The target is Death-on-curing protein from Trichococcus.

Target sequence: MNYLTEEQLIQINARIIQKFTPQEIIGVREKEGLNAVVEAPKATAFGEDAYPTIFDKAAVLLLGIAGKQLFQNANKRTAIAATDIFLHINGYTATWEHDEYIAFVMDVVQRSEETTNDFDELKQDTSAKLQEKYKTKN

Starting binder: MYKFTQKELFELLFSNPDLLDKFLFLGFYYPKRKREFIEFVQDNPDLTEEDIEQKLAELVEEAEKSGEYSKIADKLQN

In silico complex, binder last:
Amino acid sequence: MNYLTEEQLIQINARIIQKFTPQEIIGVREKEGLNAVVEAPKATAFGEDAYPTIFDKAAVLLLGIAGKQLFQNANKRTAIAATDIFLHINGYTATWEHDEYIAFVMDVVQRSEETTNDFDELKQDTSAKLQEKYKTKN
Amino acid sequence: MYKFTQKELFELLFSNPDLLDKFLFLGFYYPKRKREFIEFVQDNPDLTEEDIEQKLAELVEEAEKSGEYSKIADKLQN
């Protein structure tokens, strides 16, 4: 299993801002939160993975970045890009149709901002959708 | 014979800001072209780094000429 590092998340965030929205401030806002988000997919309980499938791990990564203010700017964009890259470095390829991808991103972003949401339900829905849309090559 | 795994591909992209920029651009605005890029690398085990750089540049140029534009990154202004 290949995981993203804190430095890679910082780099993704910085490149998004410098290239597409250069007026935004680049920086880590919550350093301890950034470490927690990188470590969360690796979490174990009683010797077992807390997030047993790669899609569960990807969902935790996505929601952990999107739902927090880890960076000064571009947290949601960073979350989307990082999750896609995480799945690719583990041998999965995205199969989204254009409208599907837009709808998925907007749904997850909206739900991640709701402080009263059911995290387990959102995580499971996100994991299931990622599993549907990310495939290994035959 | 050397083959690019997906991990090695992304190590290359992370080592070169220009390439990472292009990949992120396709991912946000032209996701079908990003898929074409990934499939190109997967289907061609003998690629050099220069081949990868050239293909990514070609796909970005084609995407910009196509008039197809996803506004997803514009909607994610957080």

All structures and binding outcomes here are computed predictions, not measurements.

The first mutant swaps binder Phe14 to Asp and Lys34 to Arg. Phe14, in helix 1, lies against target Gln8, Ile12 and Ile85, while Lys34, in helix 3, forms a salt bridge with target Asp84. The pair is expected to lower affinity sharply. Arg34 keeps the bridge, but Asp14 only hydrogen-bonds to target Gln11, so stripping a ring from a hydrophobic patch is the likelier cause.

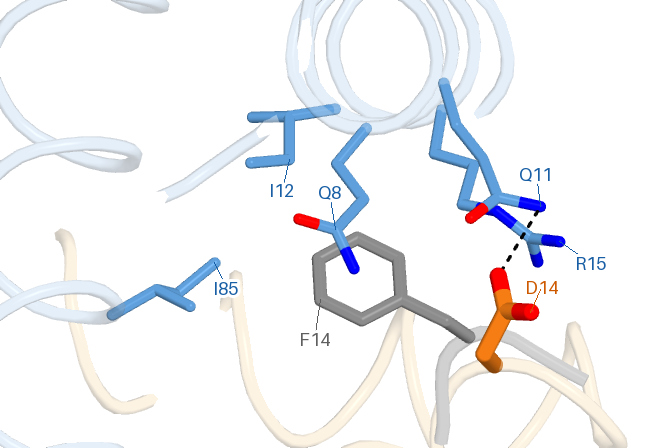
Phe14 to Asp near target Gln11, Ile12 and Ile85, with the old side chain gray, the new one orange and target residues blue. The close-ups each come from a single predicted structure, whose polar contacts are dashed; the discussion ignores those that don't recur across predictions.

Next come Leu20 to Tyr and Gln42 to Thr. Leu20, in helix 2, rests on target Gln11 and Arg15; Gln42, in helix 3, hydrogen-bonds to target Thr93. Against the running best, still the starting binder, the prediction is far worse. No reliable binding pose emerges, so neither swap can be singled out.

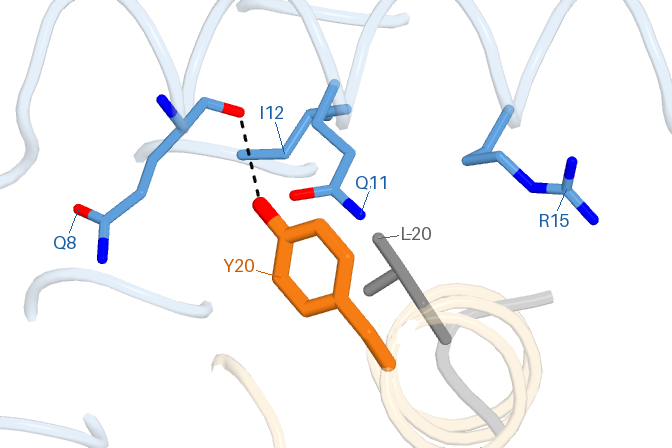
Leu20 to Tyr near target Gln11 and Arg15.

Phe23 to Ile and Leu24 to Arg, in helix 2, accompany Ser70 to Lys in a loop. Phe23 contacts target Ile85, Leu24 skims a largely hydrophobic patch around target Ile12 and Ile16, and Ser70 grazes target Ile102. This mutant is predicted to bind much less strongly. Its placement is uncertain, though arginine would plausibly suit neither that patch nor target Arg15 beside it.

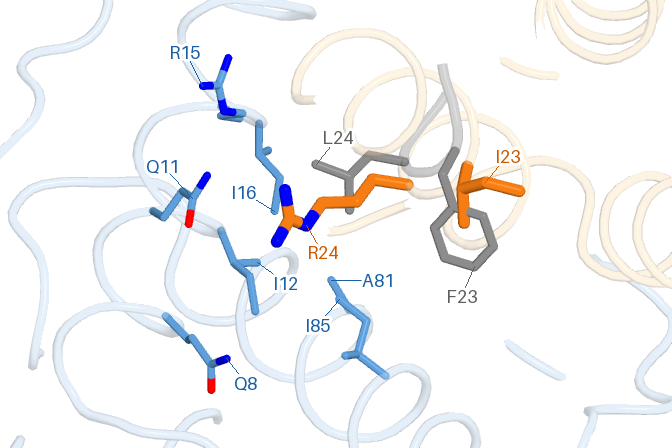
Leu24 to Arg and Phe23 to Ile near target Ile12, Arg15 and Ile85.

Another mutant takes Ile38 to Thr, Leu76 to Val and Gln77 to Arg. Ile38, in helix 3, touches target His88 and Thr93. In the tail, Leu76 meets target Arg77, Val105 and Val109, while Gln77 makes little contact. The swaps seem not to matter for predicted binding and are not kept. Thr38 still reaches target His88, Val76 shifts toward target Ile80, and the new arginine stays peripheral, suggesting some tolerance here.

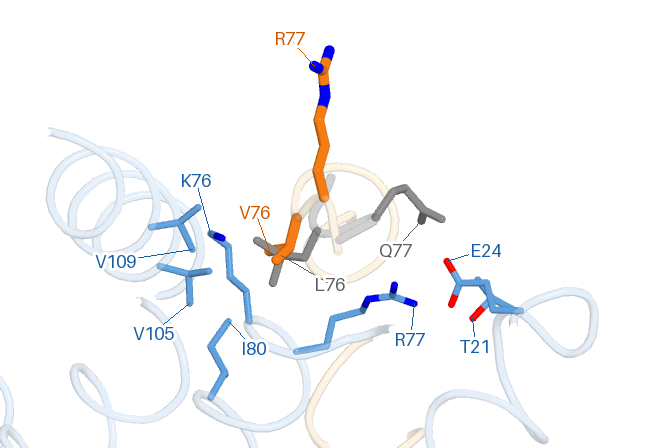
Leu76 to Val and Gln77 to Arg near target Lys76, Arg77 and Ile80.

Phe14 to His comes with Pro17 to Tyr and Ser70 to Gln. Phe14 covers target Ile12 and Ile85, Pro17 in helix 2 touches target Arg15, and Ser70 is marginal. A large drop in affinity is expected. Tyr17 gains a hydrogen bond to target Gln11, but His14 leaves both isoleucines and binder Phe28 loses target Ile16 and Ala81. A polar ring seems a poor substitute for phenylalanine.

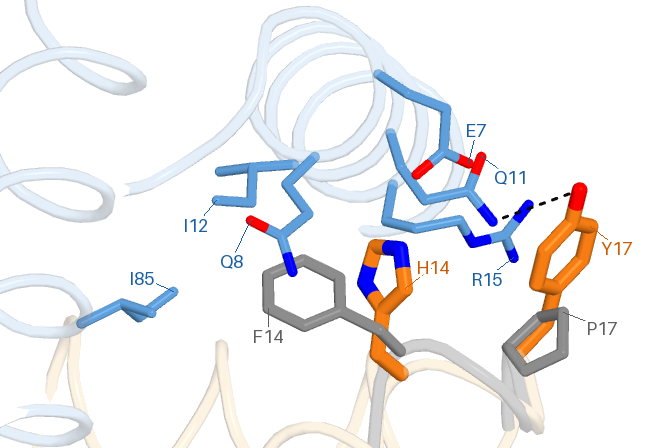
Phe14 to His and Pro17 to Tyr near target Gln11, Ile12 and Arg15.

Gln6 to Tyr, Leu20 to Tyr and Lys32 to Pro follow. Gln6, in helix 1, leans on target His88, Leu20 on target Gln11 and Arg15, and Lys32, in helix 3, brushes target His98. The modelled result falls far below the running best. Tyr6 hydrogen-bonds to target Thr93 and Tyr20 adds target Ile12, but binder Asp21 loses its salt bridge to target Arg15. Crowding at position 20 or a proline-strained helix could be responsible.

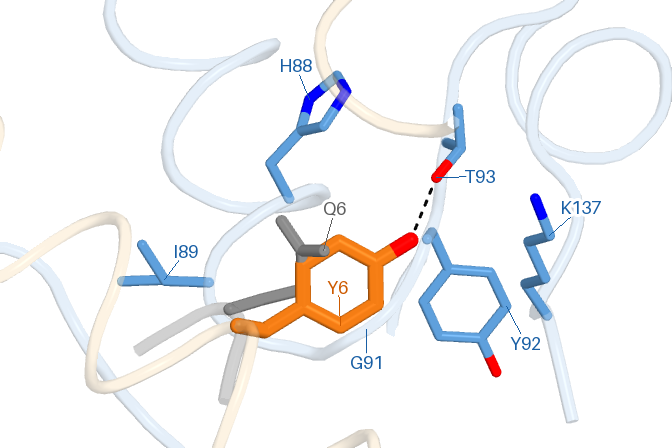
Gln6 to Tyr near target His88, Gly91 and Thr93.

The next swaps are Leu20 to Val, Phe23 to Met and Gln42 to Glu, replacing residues that contact target Gln11 and Arg15, Ile85, and Thr93 and Lys137, respectively. Binding is predicted to be much weaker. Glu42 forms a salt bridge with target Lys137, but Val20 no longer reaches Gln11 and Met23 finds no stable partner. The added charge pair apparently cannot offset the lost packing.

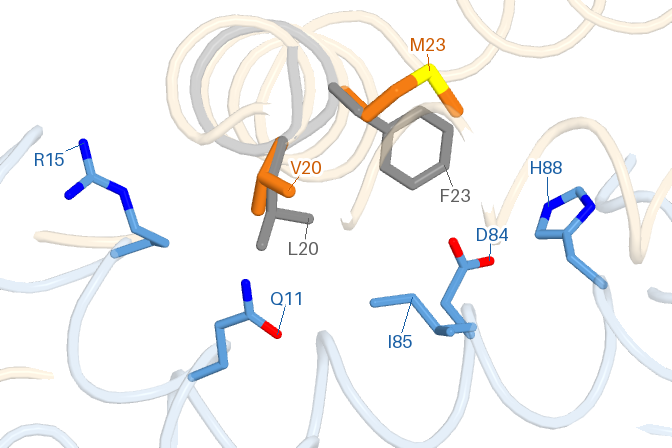
Leu20 to Val and Phe23 to Met near target Gln11, Arg15 and Ile85.

Ile38 to Met is paired with Asn78 to Asp. Ile38 sits against target His88 and Thr93, and the terminal Asn78 makes a backbone hydrogen bond to target Arg77. Predicted binding hardly changes, and the running best stays. Met38 retains His88, while Asp78 hydrogen-bonds to the backbone of target Ala74 and Asn75, probably trading one modest contact for another.

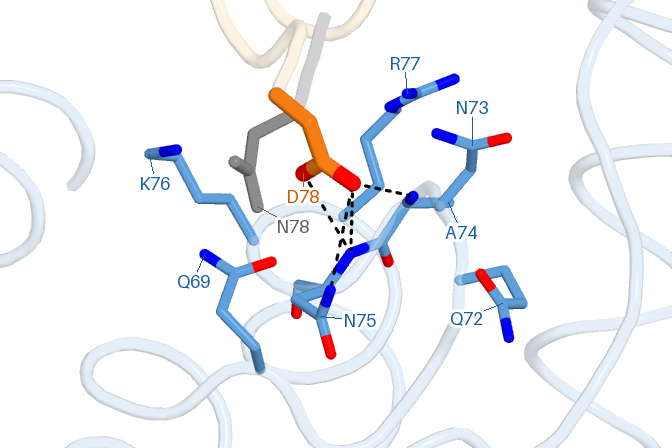
Asn78 to Asp near target Ala74, Asn75 and Arg77.

Leu20 to Ser, Phe28 to Asn and Lys34 to Pro arrive together. Leu20 contacts target Gln11 and Arg15, Phe28 in helix 2 nestles against target Ile16, Arg77 and Ala81, and Lys34 pairs with target Asp84. Affinity is expected to fall steeply. The model cannot place this binder with confidence; losing hydrophobic bulk, losing the charge and putting proline in a helix could each contribute.

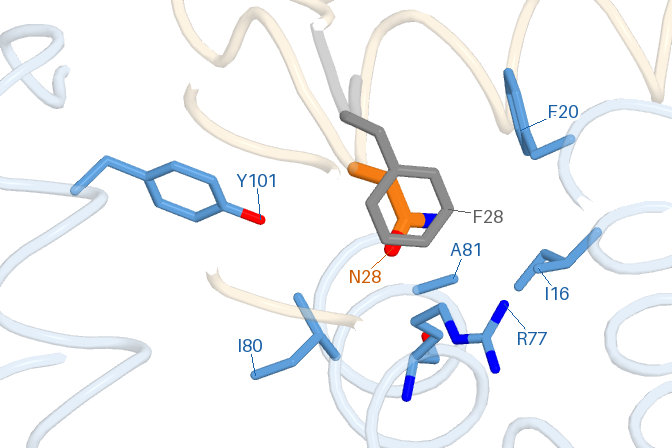
Phe28 to Asn near target Ile16, Arg77 and Ala81.

Now Leu24 goes to Phe, Phe25 to Glu and Arg35 to Lys. Leu24 only skims its patch, neighbouring Phe25 touches target Phe20, and Arg35 in helix 3 hydrogen-bonds to the backbone of target Thr95. The mutant is predicted to be better and becomes the running best, carrying all three swaps forward. Phe24 settles against target Ile12, Arg15, Ile16, Phe20, Ala81 and Ile85, Glu25 forms a salt bridge with target Lys19, and Lys35 has no steady partner. A better-filled hollow and a matched charge probably help, though their shares are unknown.

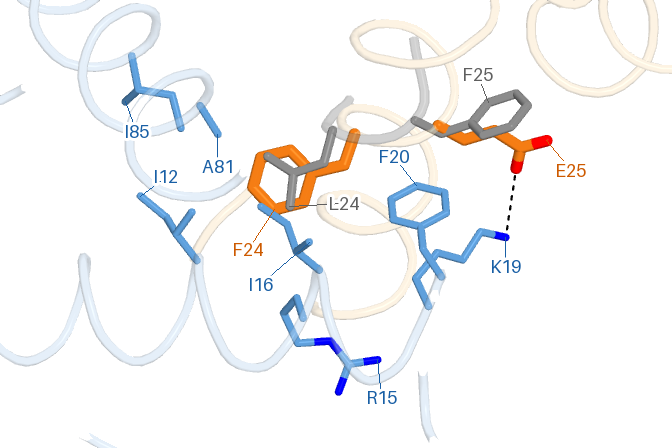
Leu24 to Phe and Phe25 to Glu near target Ile12, Ile16, Lys19 and Phe20.

Lys7 to Arg and Phe23 to Ala are tried on this new base. Lys7, in helix 1, hydrogen-bonds to target Asn2, and Phe23 now just grazes target Asp84. The mutant is modelled as binding far less strongly. Arg7 keeps its bond, Ala23 makes no lasting contact, and binder Asp43 loses its salt bridge to target Lys137. These changes hardly explain so large a fall; the ring at 23 may support the binder's own fold.

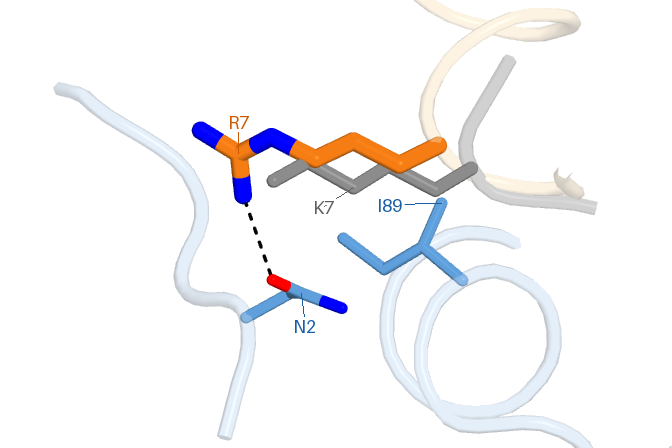
Lys7 to Arg near target Asn2 and Ile89.

Gln6 to Thr and Lys75 to Leu accompany Leu20 to Tyr. Gln6 touches target His88, Lys75 in helix 5 brushes target Met106, and Leu20 lies on target Gln11 and Arg15. The combination seems to hurt predicted binding badly. Thr6 keeps His88, Leu75 engages Met106 and Tyr20 adds target Ile12, yet hydrogen bonds to target Asn2 and Thr93 disappear. Tyr20 is a recurring suspect, though never tested alone.

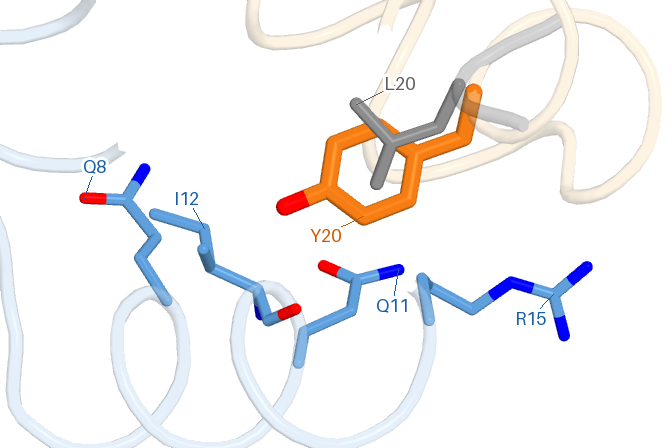
Leu20 to Tyr near target Gln11, Ile12 and Arg15.

Phe14 to Ser is combined with Ile72 to Lys. Phe14 covers target Ile12 and Ile85, and Ile72, in helix 5, rests on target Asp99 and Ile102. Much lower affinity is expected. No dependable pose is found, plausibly because both swaps put polar groups where hydrophobic ones met target isoleucines.

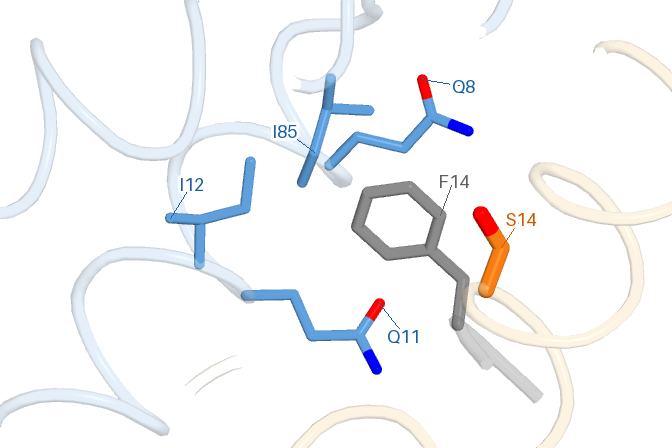
Phe14 to Ser, overlaid on the earlier design's pose, near target Ile12 and Ile85.

Leu20 to Phe joins Ile72 to Val and Leu76 to Ala. Leu20 meets target Gln11 and Arg15, Ile72 meets target Asp99 and Ile102, and Leu76 now spans target Lys76, Arg77, Ile80, Ile102 and Met106. The prediction is far worse than the running best. Val72 keeps its partners, but Ala76 holds only Met106. Phe20 adds target Ile12, while binder Pro17 and Phe24 lose target Arg15. An emptied site at 76 and disturbed packing around 20 may both matter.

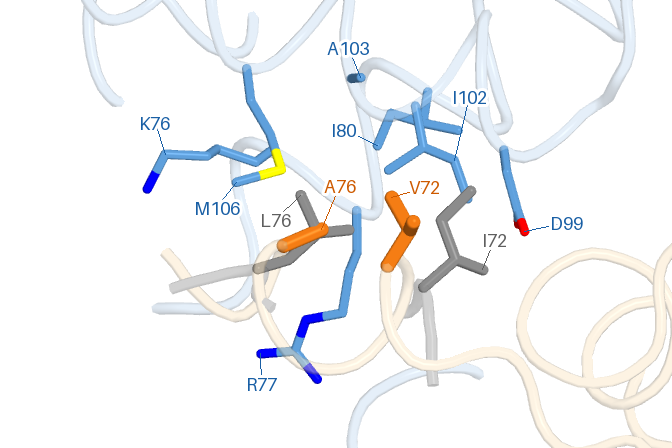
Leu76 to Ala and Ile72 to Val near target Ile80, Ile102 and Met106.

Phe23 to Tyr and Gly27 to Leu both alter helix 2, where Phe23 grazes target Asp84 and Gly27 has no steady contact. This mutant is predicted to bind more strongly and becomes the running best. Tyr23 hydrogen-bonds to Asp84, and Leu27 fits against target Ile80, Ala81, Asp84 and Tyr101. Keeping the ring while adding a hydroxyl, and filling the space beside glycine with a helix-friendly side chain, could both contribute.

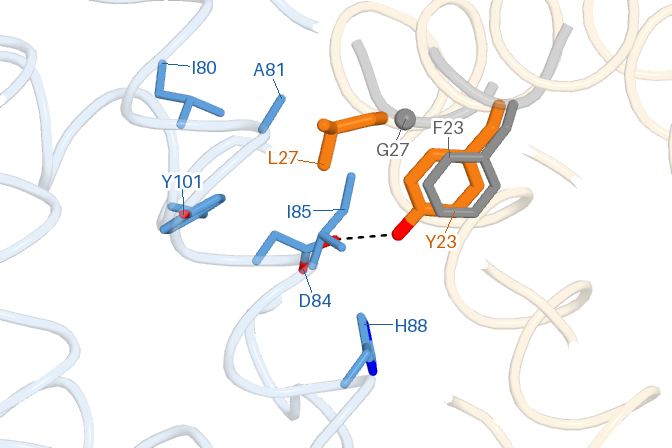
Gly27 to Leu and Phe23 to Tyr near target Ile80, Asp84 and Tyr101.

Ile72 to Ala and Ala73 to Gly trim helix 5. Ile72 now contacts target Asp99, Ile102, Ala103 and Met106, and Ala73 makes a backbone hydrogen bond to target Arg77. The swaps seem to hurt predicted binding and are dropped. Gly73 keeps that bond, but Ala72 loses Ala103 and Met106. Thinner packing and a more flexible helix are likely reasons.

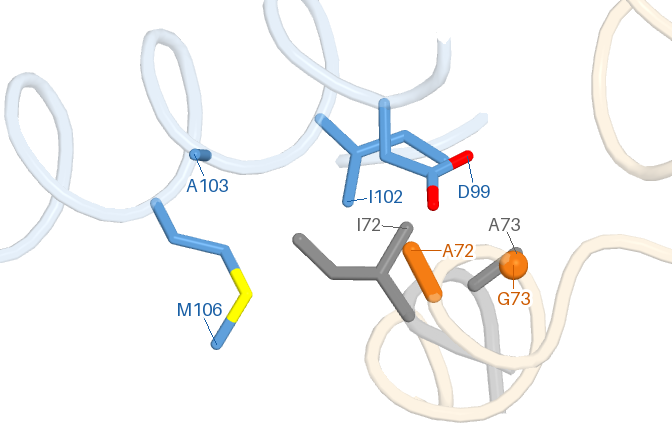
Ile72 to Ala and Ala73 to Gly near target Ile102, Ala103 and Met106.

The best design overall carries Phe23 to Tyr, Leu24 to Phe, Phe25 to Glu, Gly27 to Leu and Arg35 to Lys. It is predicted to bind far better than the starting binder, with a confidently modelled interface.

Final binder: MYKFTQKELFELLFSNPDLLDKYFELLFYYPKRKKEFIEFVQDNPDLTEEDIEQKLAELVEEAEKSGEYSKIADKLQN

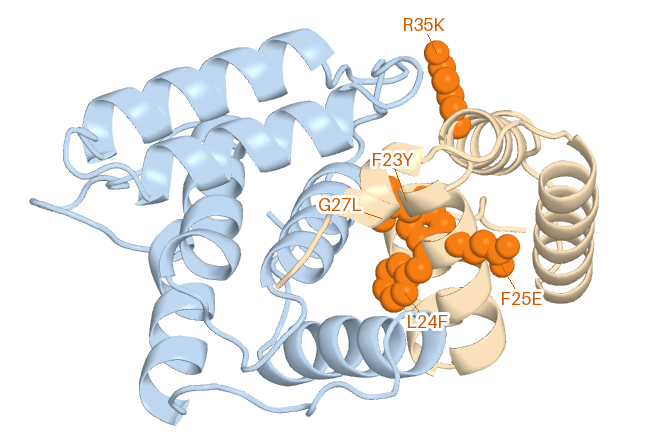
The final complex, with the target pale blue, the binder pale orange and side chains that differ from the start as orange spheres.

The predictions favor a hydrophobic centre: binder Phe10, Phe14, Phe24, Leu27 and Phe28 covering target Ile12, Ile16, Phe20, Ile80, Ala81 and Ile85, with Ile72 and Leu76 against target Ile102 and Met106. Around it they favor complementary polar groups: binder Asp21 and Glu25 for target Arg15 and Lys19, binder Tyr23 and Lys34 for target Asp84, and binder Asp43 for target Lys137. Position 38 and the last two residues appear more forgiving.

They argue against polar residues at 14, 24 or 28, losing the ring at 23, trimming 72, cutting 76 to alanine, and new prolines in helix 3. Leucine looks safest at 20, where larger and smaller replacements alike appear only in mutants predicted to be far worse. Because the swaps always came in groups, each of these preferences remains an inference.